Substitutions in a minibinder against ribosomal protein bS6

The target was bS6, a protein of the small subunit of the bacterial ribosome. The site was a face of its beta sheet, with a hydrophobic center and charged residues around the rim. All structures and binding outcomes here came from computation rather than experiment.

Target sequence: MTKYEILYIIRPNIDEEAKTALVERFDAILTENGAANLESKDWEKRKLAYEINDFREGIYHIATFEAETTSEALSEFDRLAKINLDILRHMIVKVEA

Starting binder, 63 residues: SMNTADIKEFYNNLSESLKEKVLELKKKGEEGYPELAEALKDKVPEADPMELIMLAIMLFRFI

In silico complex, binder last:
């Protein structure tokens, strides 16, 4: 089992219900494809962003989990995030012991 | 995709003053990473603003 973190940025003007459904959908993609011990949360509660410059707009979300290096979790997340219109960016980080 | 070793290597290759800035801005929490992203601009000129913020957050999490 290897630890992973995925940081992804959600469109800032998404409504609350759609944001909740999106996060739940992507959490399910991870757990249904081999992710264990999933922790999923907004980074530092960025919903009420009083941001000073334009390049920070978005809802920043972090998912941490463990998976086998052979699991489909990462490839399925990556594939589906790339075609989702509400996910602006995502980054997958492998946590080395 | 990247790994934490890549993040640590990037940090270790920063100037001493920028390393100190990472640690100082980390103490600010969510208010610190936009300022760090701006400071990293010259080091990663090919990165867009969202990518710079993502890098700043990763530095905060793994440094």
């Amino acid at each position: 089992m290897t630890k992973y973190e995925i940081l992804y940025i959600i469109r800032p003007n998404i409504d609350e219900e759609a944001k909740t459904a999106l996060v739940e959908r992507f959490d399910a993609i991870l757990t249904e494809n081999g992710a264990a011990n999933l922790e999923s949360k907004d980074w530092e509660k960025r919903k009420l962003a009083y941001e000073i410059n334009d390049f920070r707009e978005g809802i920043y979300h972090i998912a941490t989990f463990e998976a086998e290096t052979t699991s489909e979790a990462l490839s399925e997340f990556d594939r589906l995030a790339k075609i989702n219109l509400d996910i602006l960016r995502h980054m997958i980080v492998k946590v080395e012991a | 995709s990247m790994n934490t070793a890549d993040i640590k290597e990037f940090y270790n290759n920063l100037s001493e003053s920028l390393k100190e800035k990472v640690l100082e801005l980390k103490k600010k929490g969510e208010e610190g990473y936009p300022e760090l992203a701006e400071a990293l601009k010259d080091k990663v000129p090919e990165a867009d603003p969202m990518e710079l913020i993502m890098l700043a957050i990763m530095l905060f999490r793994f440094i």

The binder's fourth helix laid Met54, Ile57 and Met58 across a target patch that included Leu7, Trp43, Met91 and Val93. Its third helix and N-terminal loop added peripheral contacts. Each step modified the best design so far, called the baseline.

The first step was I57L, predicted to bind less avidly than the baseline. Ile57 had touched target Leu7, Trp43 and Tyr60, and leucine lost Tyr60. Moving the side chain's branch point probably spoiled the fit, so isoleucine stayed.

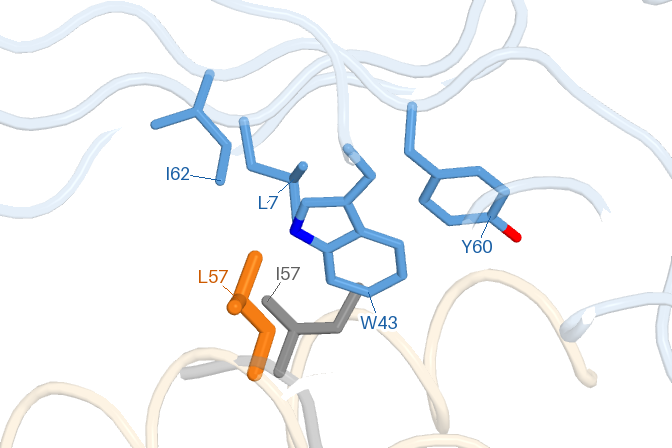
I57L near target Leu7, Trp43 and Tyr60, with the old side chain gray, the new one orange and target residues blue. Throughout, dashed lines are the polar contacts of just the one model drawn; the description keeps to bonds found in a majority of the models.

Next came M2V with D48P, both in loops, and predicted binding trailed the baseline. Binder residue 2 moved from target Met91 to Leu74, Ser75 and Asp78, while proline gave up a salt bridge to target Arg89. Either change could have been responsible, and neither was kept.

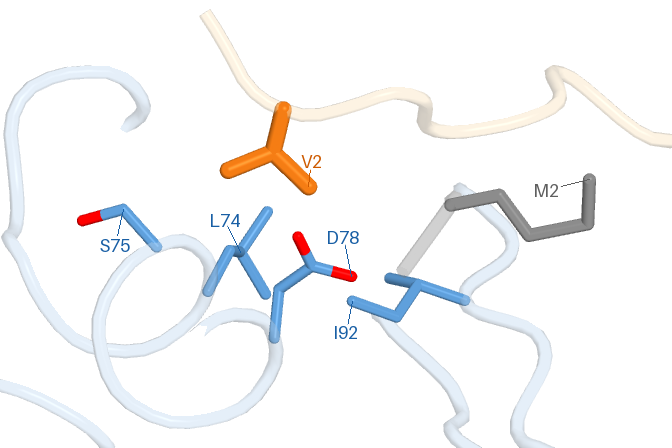
M2V near target Leu74, Ser75 and Asp78, with the old binder overlaid on the new pose.

After P34E, in the third helix, the modelled interface was plausibly as stable as before. Proline had only grazed target Phe55, and glutamate rested against target Leu48. That brought no evident benefit, so the baseline stood.

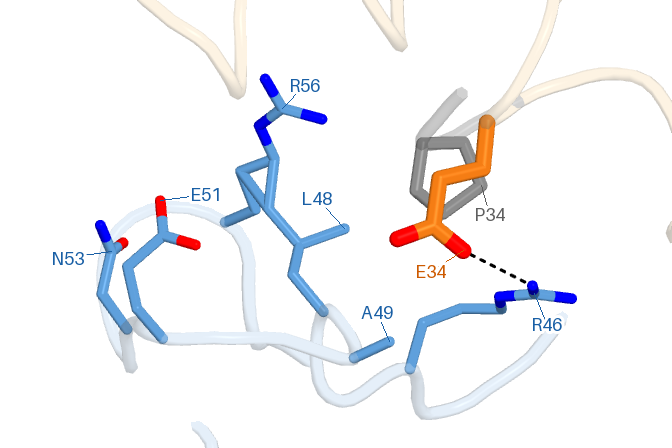
P34E near target Arg46, Leu48 and Arg56.

With P34Y, the binder was predicted to be neither tighter nor weaker. The ring reached target Leu48 and Ile52, but extra packing from this position apparently mattered little, and proline remained.

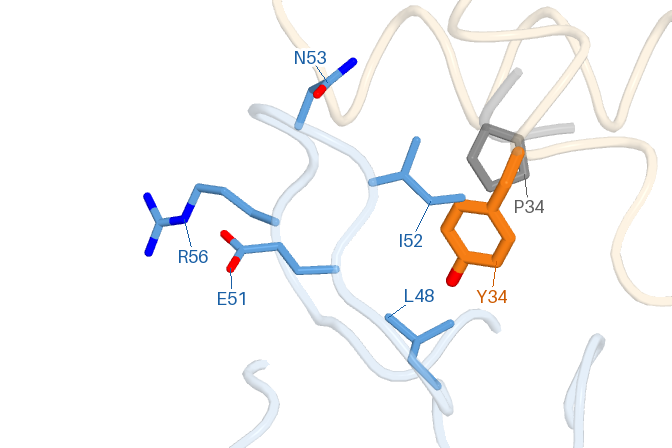
P34Y near target Leu48 and Ile52.

The binder with M50D was expected to bind more avidly and became the baseline. Early in the fourth helix, methionine had lain against target Ile9, Leu88 and Arg89. Aspartate formed salt bridges with target Arg56 and Arg89, suggesting that this rim suited a polar side chain.

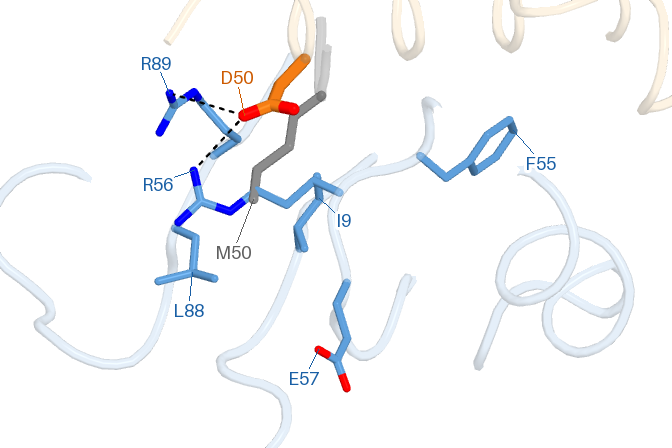
M50D near target Ile9, Arg56 and Arg89.

For E51D with M54R, computed binding fell far behind the baseline, and both were dropped. Binder Glu51 had been marginal, whereas Met54 had nestled among target Leu7, Ile9, Arg89, His90 and Met91. Burying a charge there was the likelier problem, but no reliable pose emerged and neither substitution was tested alone.

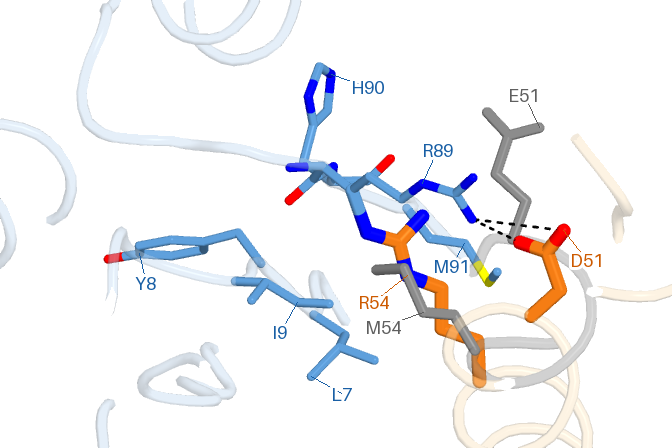
M54R and E51D with target Leu7, Ile9, Arg89 and Met91.

F62H, at the end of the fourth helix, gave a plausibly more stable interface in the model and was carried forward. Histidine kept phenylalanine's contacts with target Glu5 and Val95 and added a hydrogen bond to Glu5. A polar ring probably made a better neighbor for that carboxylate.

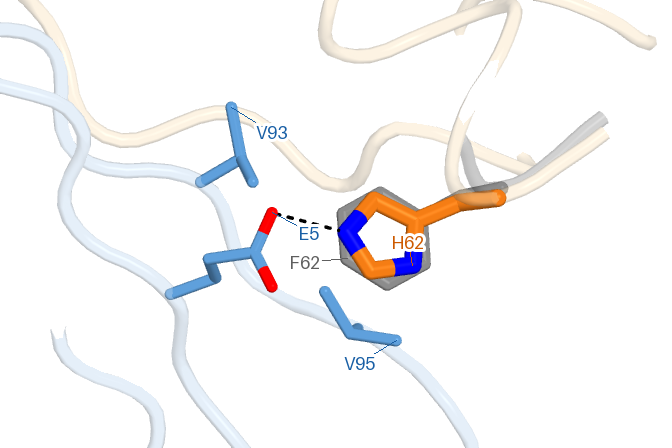
F62H near target Glu5 and Val95.

Once D6E and H62Y were introduced, predicted binding became much weaker, so the baseline stayed. Tyrosine preserved histidine's contacts, but in the N-terminal loop glutamate lost Asp6's salt bridge to target Lys94. The pose shifted, and binder Met2 replaced Ala5 as Lys94's backbone partner. This pointed toward D6E without isolating it.

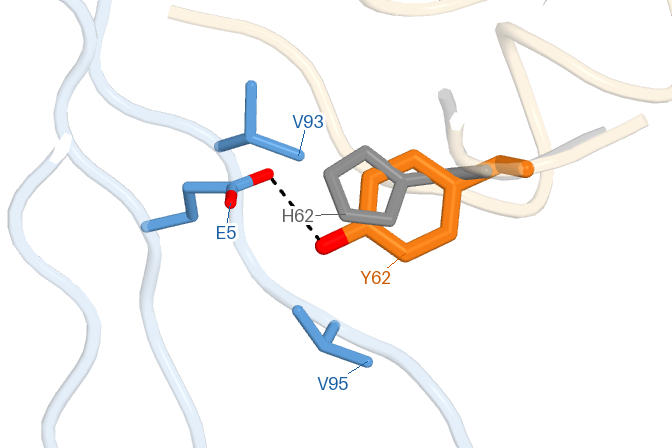
H62Y near target Glu5 and Val95.

The D50W binder was expected to bind far less avidly and was discarded. Tryptophan touched target Ile9 and Leu88 but forfeited the salt bridges to Arg56 and Arg89. The pose shifted too, suggesting that this rim accommodated a bulky hydrophobic ring poorly.

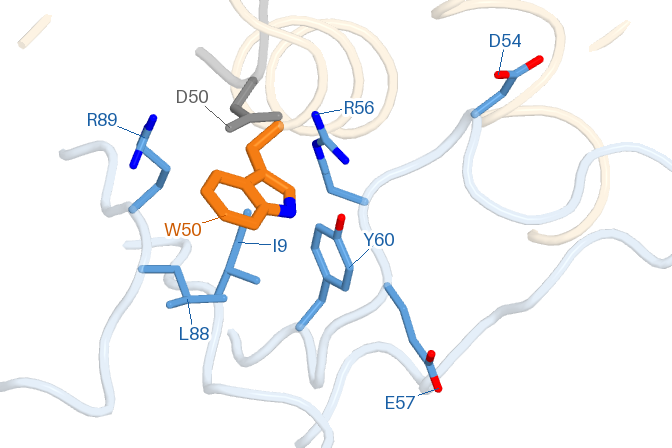
D50W near target Ile9, Arg56, Leu88 and Arg89.

Predicted binding by the D6E and E31L variant trailed the baseline, and neither was retained. Binder Glu31, in the third helix, had only brushed target Ile52, and leucine found no lasting partner. Glu6 again failed to hold target Lys94, and in the shifted pose binder Ala5 and Ile7 lost their backbone hydrogen bonds to it.

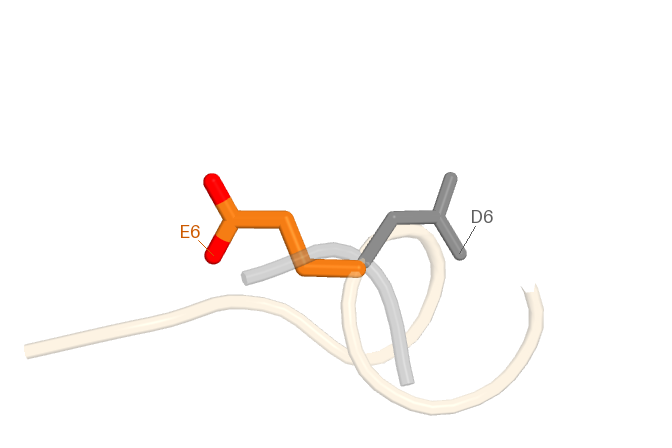
D6E with the old binder overlaid on the new pose and no target residue near enough to draw.

D6Q alone left the modelled interface much less stable, so aspartate stayed. Glutamine made no steady contact, the pose shifted, and binder Ile7 came off target Val93. Since glutamate had also lost the contact, aspartate's short reach probably mattered along with its charge.

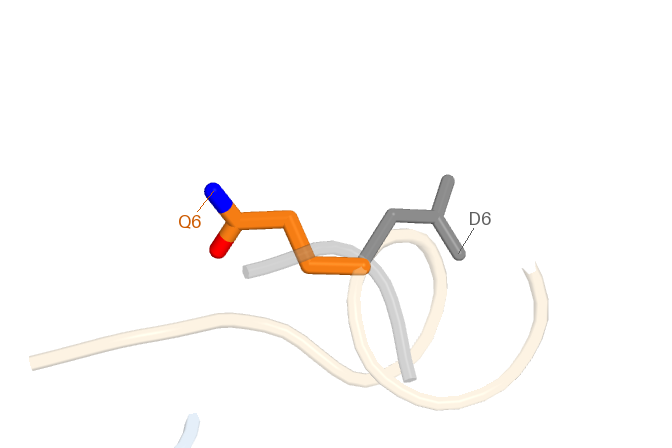
D6Q with the old binder overlaid on the new pose and no target residue in drawing range.

With D6K and L55N, the design became a much weaker binder in the prediction and was set aside. Lysine could not replace the salt bridge to the likewise positive target Lys94, and the pose shifted again. In the fourth helix, asparagine also largely lost leucine's contact with target Met91, which may have added to the cost.

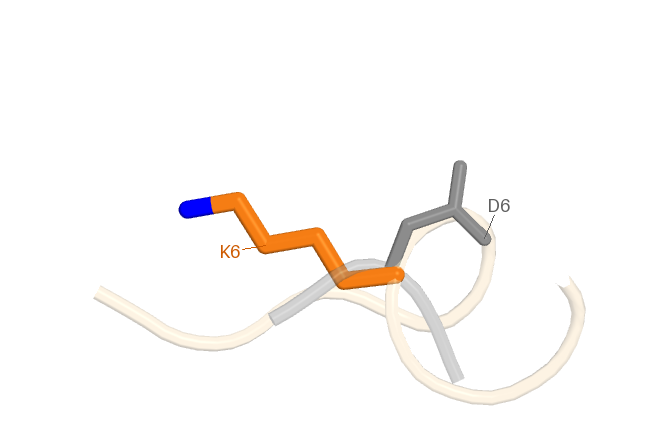
D6K with the old binder overlaid on the new pose and no target residue close enough to show.

The R61Y binder was expected to bind far less avidly, and arginine was retained. From the fourth helix, Arg61 had paired with target Glu5 and leaned on Ile62. Tyrosine touched target Glu5 and Trp43 but offered no charge. The distant salt bridge from binder Asp6 also disappeared, so the damage may have spread.

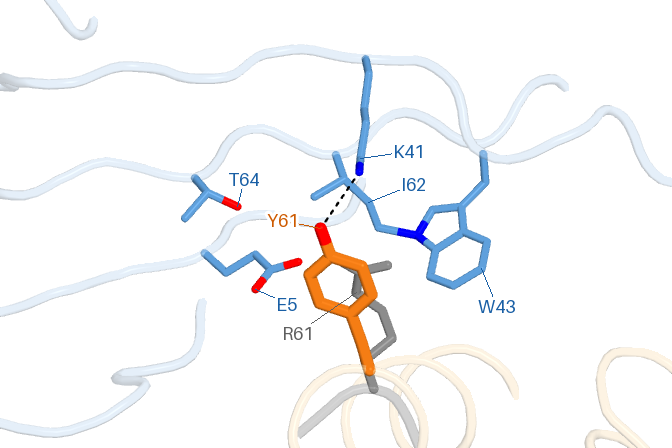
R61Y near target Glu5, Trp43 and Ile62.

For E30P with D50N, computed binding resembled the baseline, which stayed in place. In the third helix, proline removed a negative charge near target Glu44 but lost most contact with Arg46. Asparagine traded the salt bridges to target Arg56 and Arg89 for contact with Ile52. Either the effects offset each other, or polarity mattered more than charge at binder position 50.

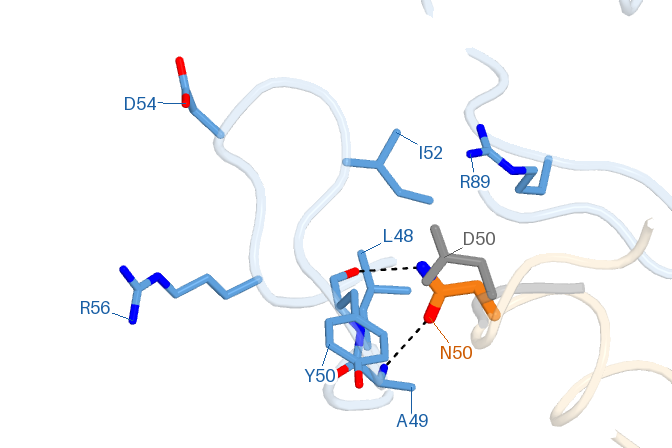
D50N near target Ile52, Arg56 and Arg89.

After T4K and D50E, the modelled interface was plausibly more stable, and both entered the baseline. Where threonine had made only glancing contact, Lys4 lay against target Leu74 and formed a backbone hydrogen bond with Ile92. Glu50 left the arginines to settle among target Ile9, Leu48, Tyr50 and Ile52, hydrogen bonding to Tyr60 and the Ala49 backbone. Either substitution could have supplied the gain.

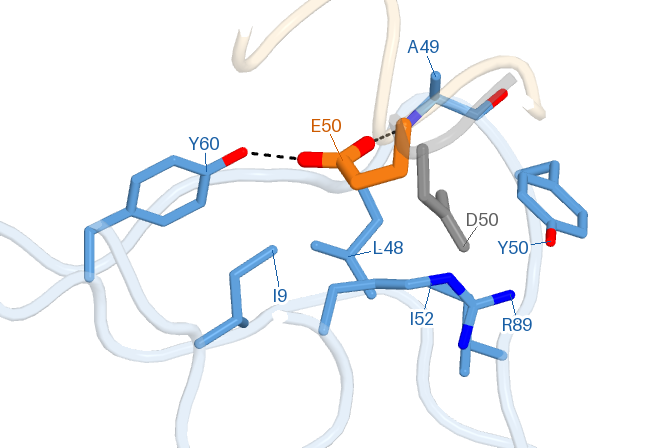
D50E near target Leu48, Ala49, Tyr50 and Tyr60.

Introducing E51L and I57Y in the fourth helix made a weaker predicted binder, and both were rejected. Leucine kept contact with target Arg89 and added Met91, while tyrosine exchanged target Tyr60 for Ile62. Binder Tyr33 also lost target Trp43 and Arg46, perhaps crowded by the new ring.

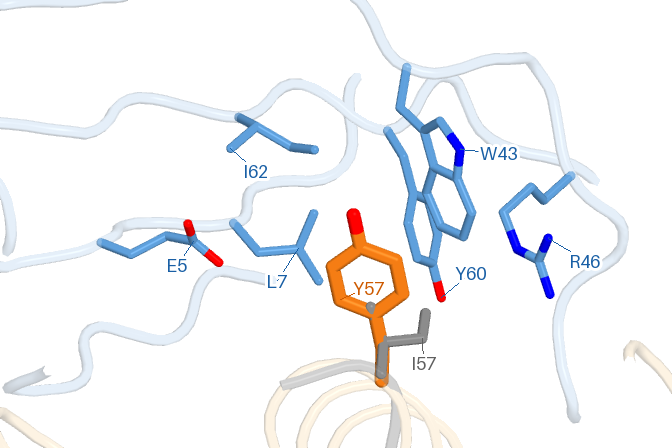
I57Y near target Trp43, Tyr60 and Ile62.

The binder with M54Q and L55K was expected to bind far less avidly and was not kept. Glutamine hydrogen bonded to the backbone of target Leu7 but lost methionine's contacts with Ile9, Tyr60, Arg89 and His90. Lysine still touched target Met91. A hydrogen bond probably could not repay the lost hydrophobic packing.

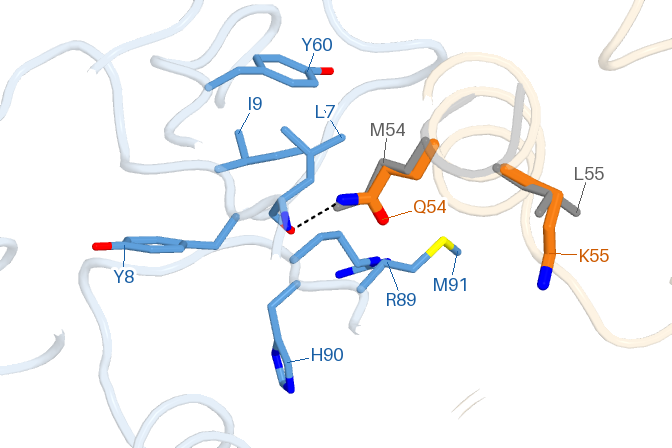
M54Q and L55K near target Leu7, Ile9 and Met91.

The best design carried T4K, M50E (by way of aspartate) and F62H. It had a confidently modelled interface and was predicted to bind far better than the start.

Final sequence: SMNKADIKEFYNNLSESLKEKVLELKKKGEEGYPELAEALKDKVPEADPEELIMLAIMLFRHI

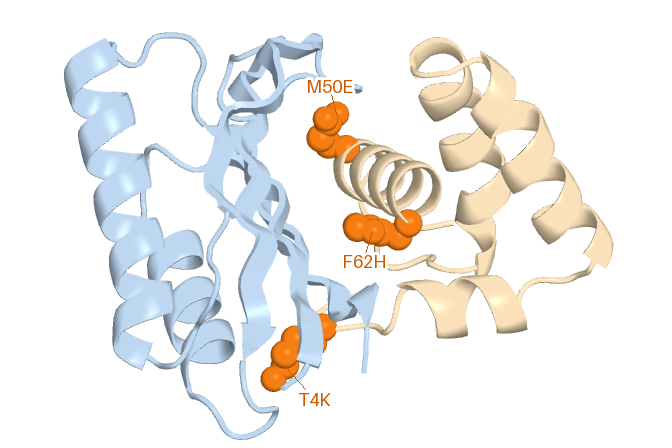
The final complex, with the target pale blue, the binder pale orange and side chains that differ from the start as orange spheres.

Overall, the predictions favored a hydrophobic center of binder Met54, Leu55, Ile57 and Met58 over target Leu7, Trp43, Tyr60 and Met91. Around it they favored polar partners: binder Arg61 and His62 for target Glu5, and a polar residue at binder position 50, with glutamate alongside Lys4 doing best. They also favored backbone pairing of the binder's N-terminal segment with target Ile92 and Lys94, supported by binder Asp6. The changes to avoid were replacing binder Asp6 or Arg61, reshaping Ile57, placing a bulky hydrophobe at position 50 and, judging from paired substitutions, making position 54 polar or charged.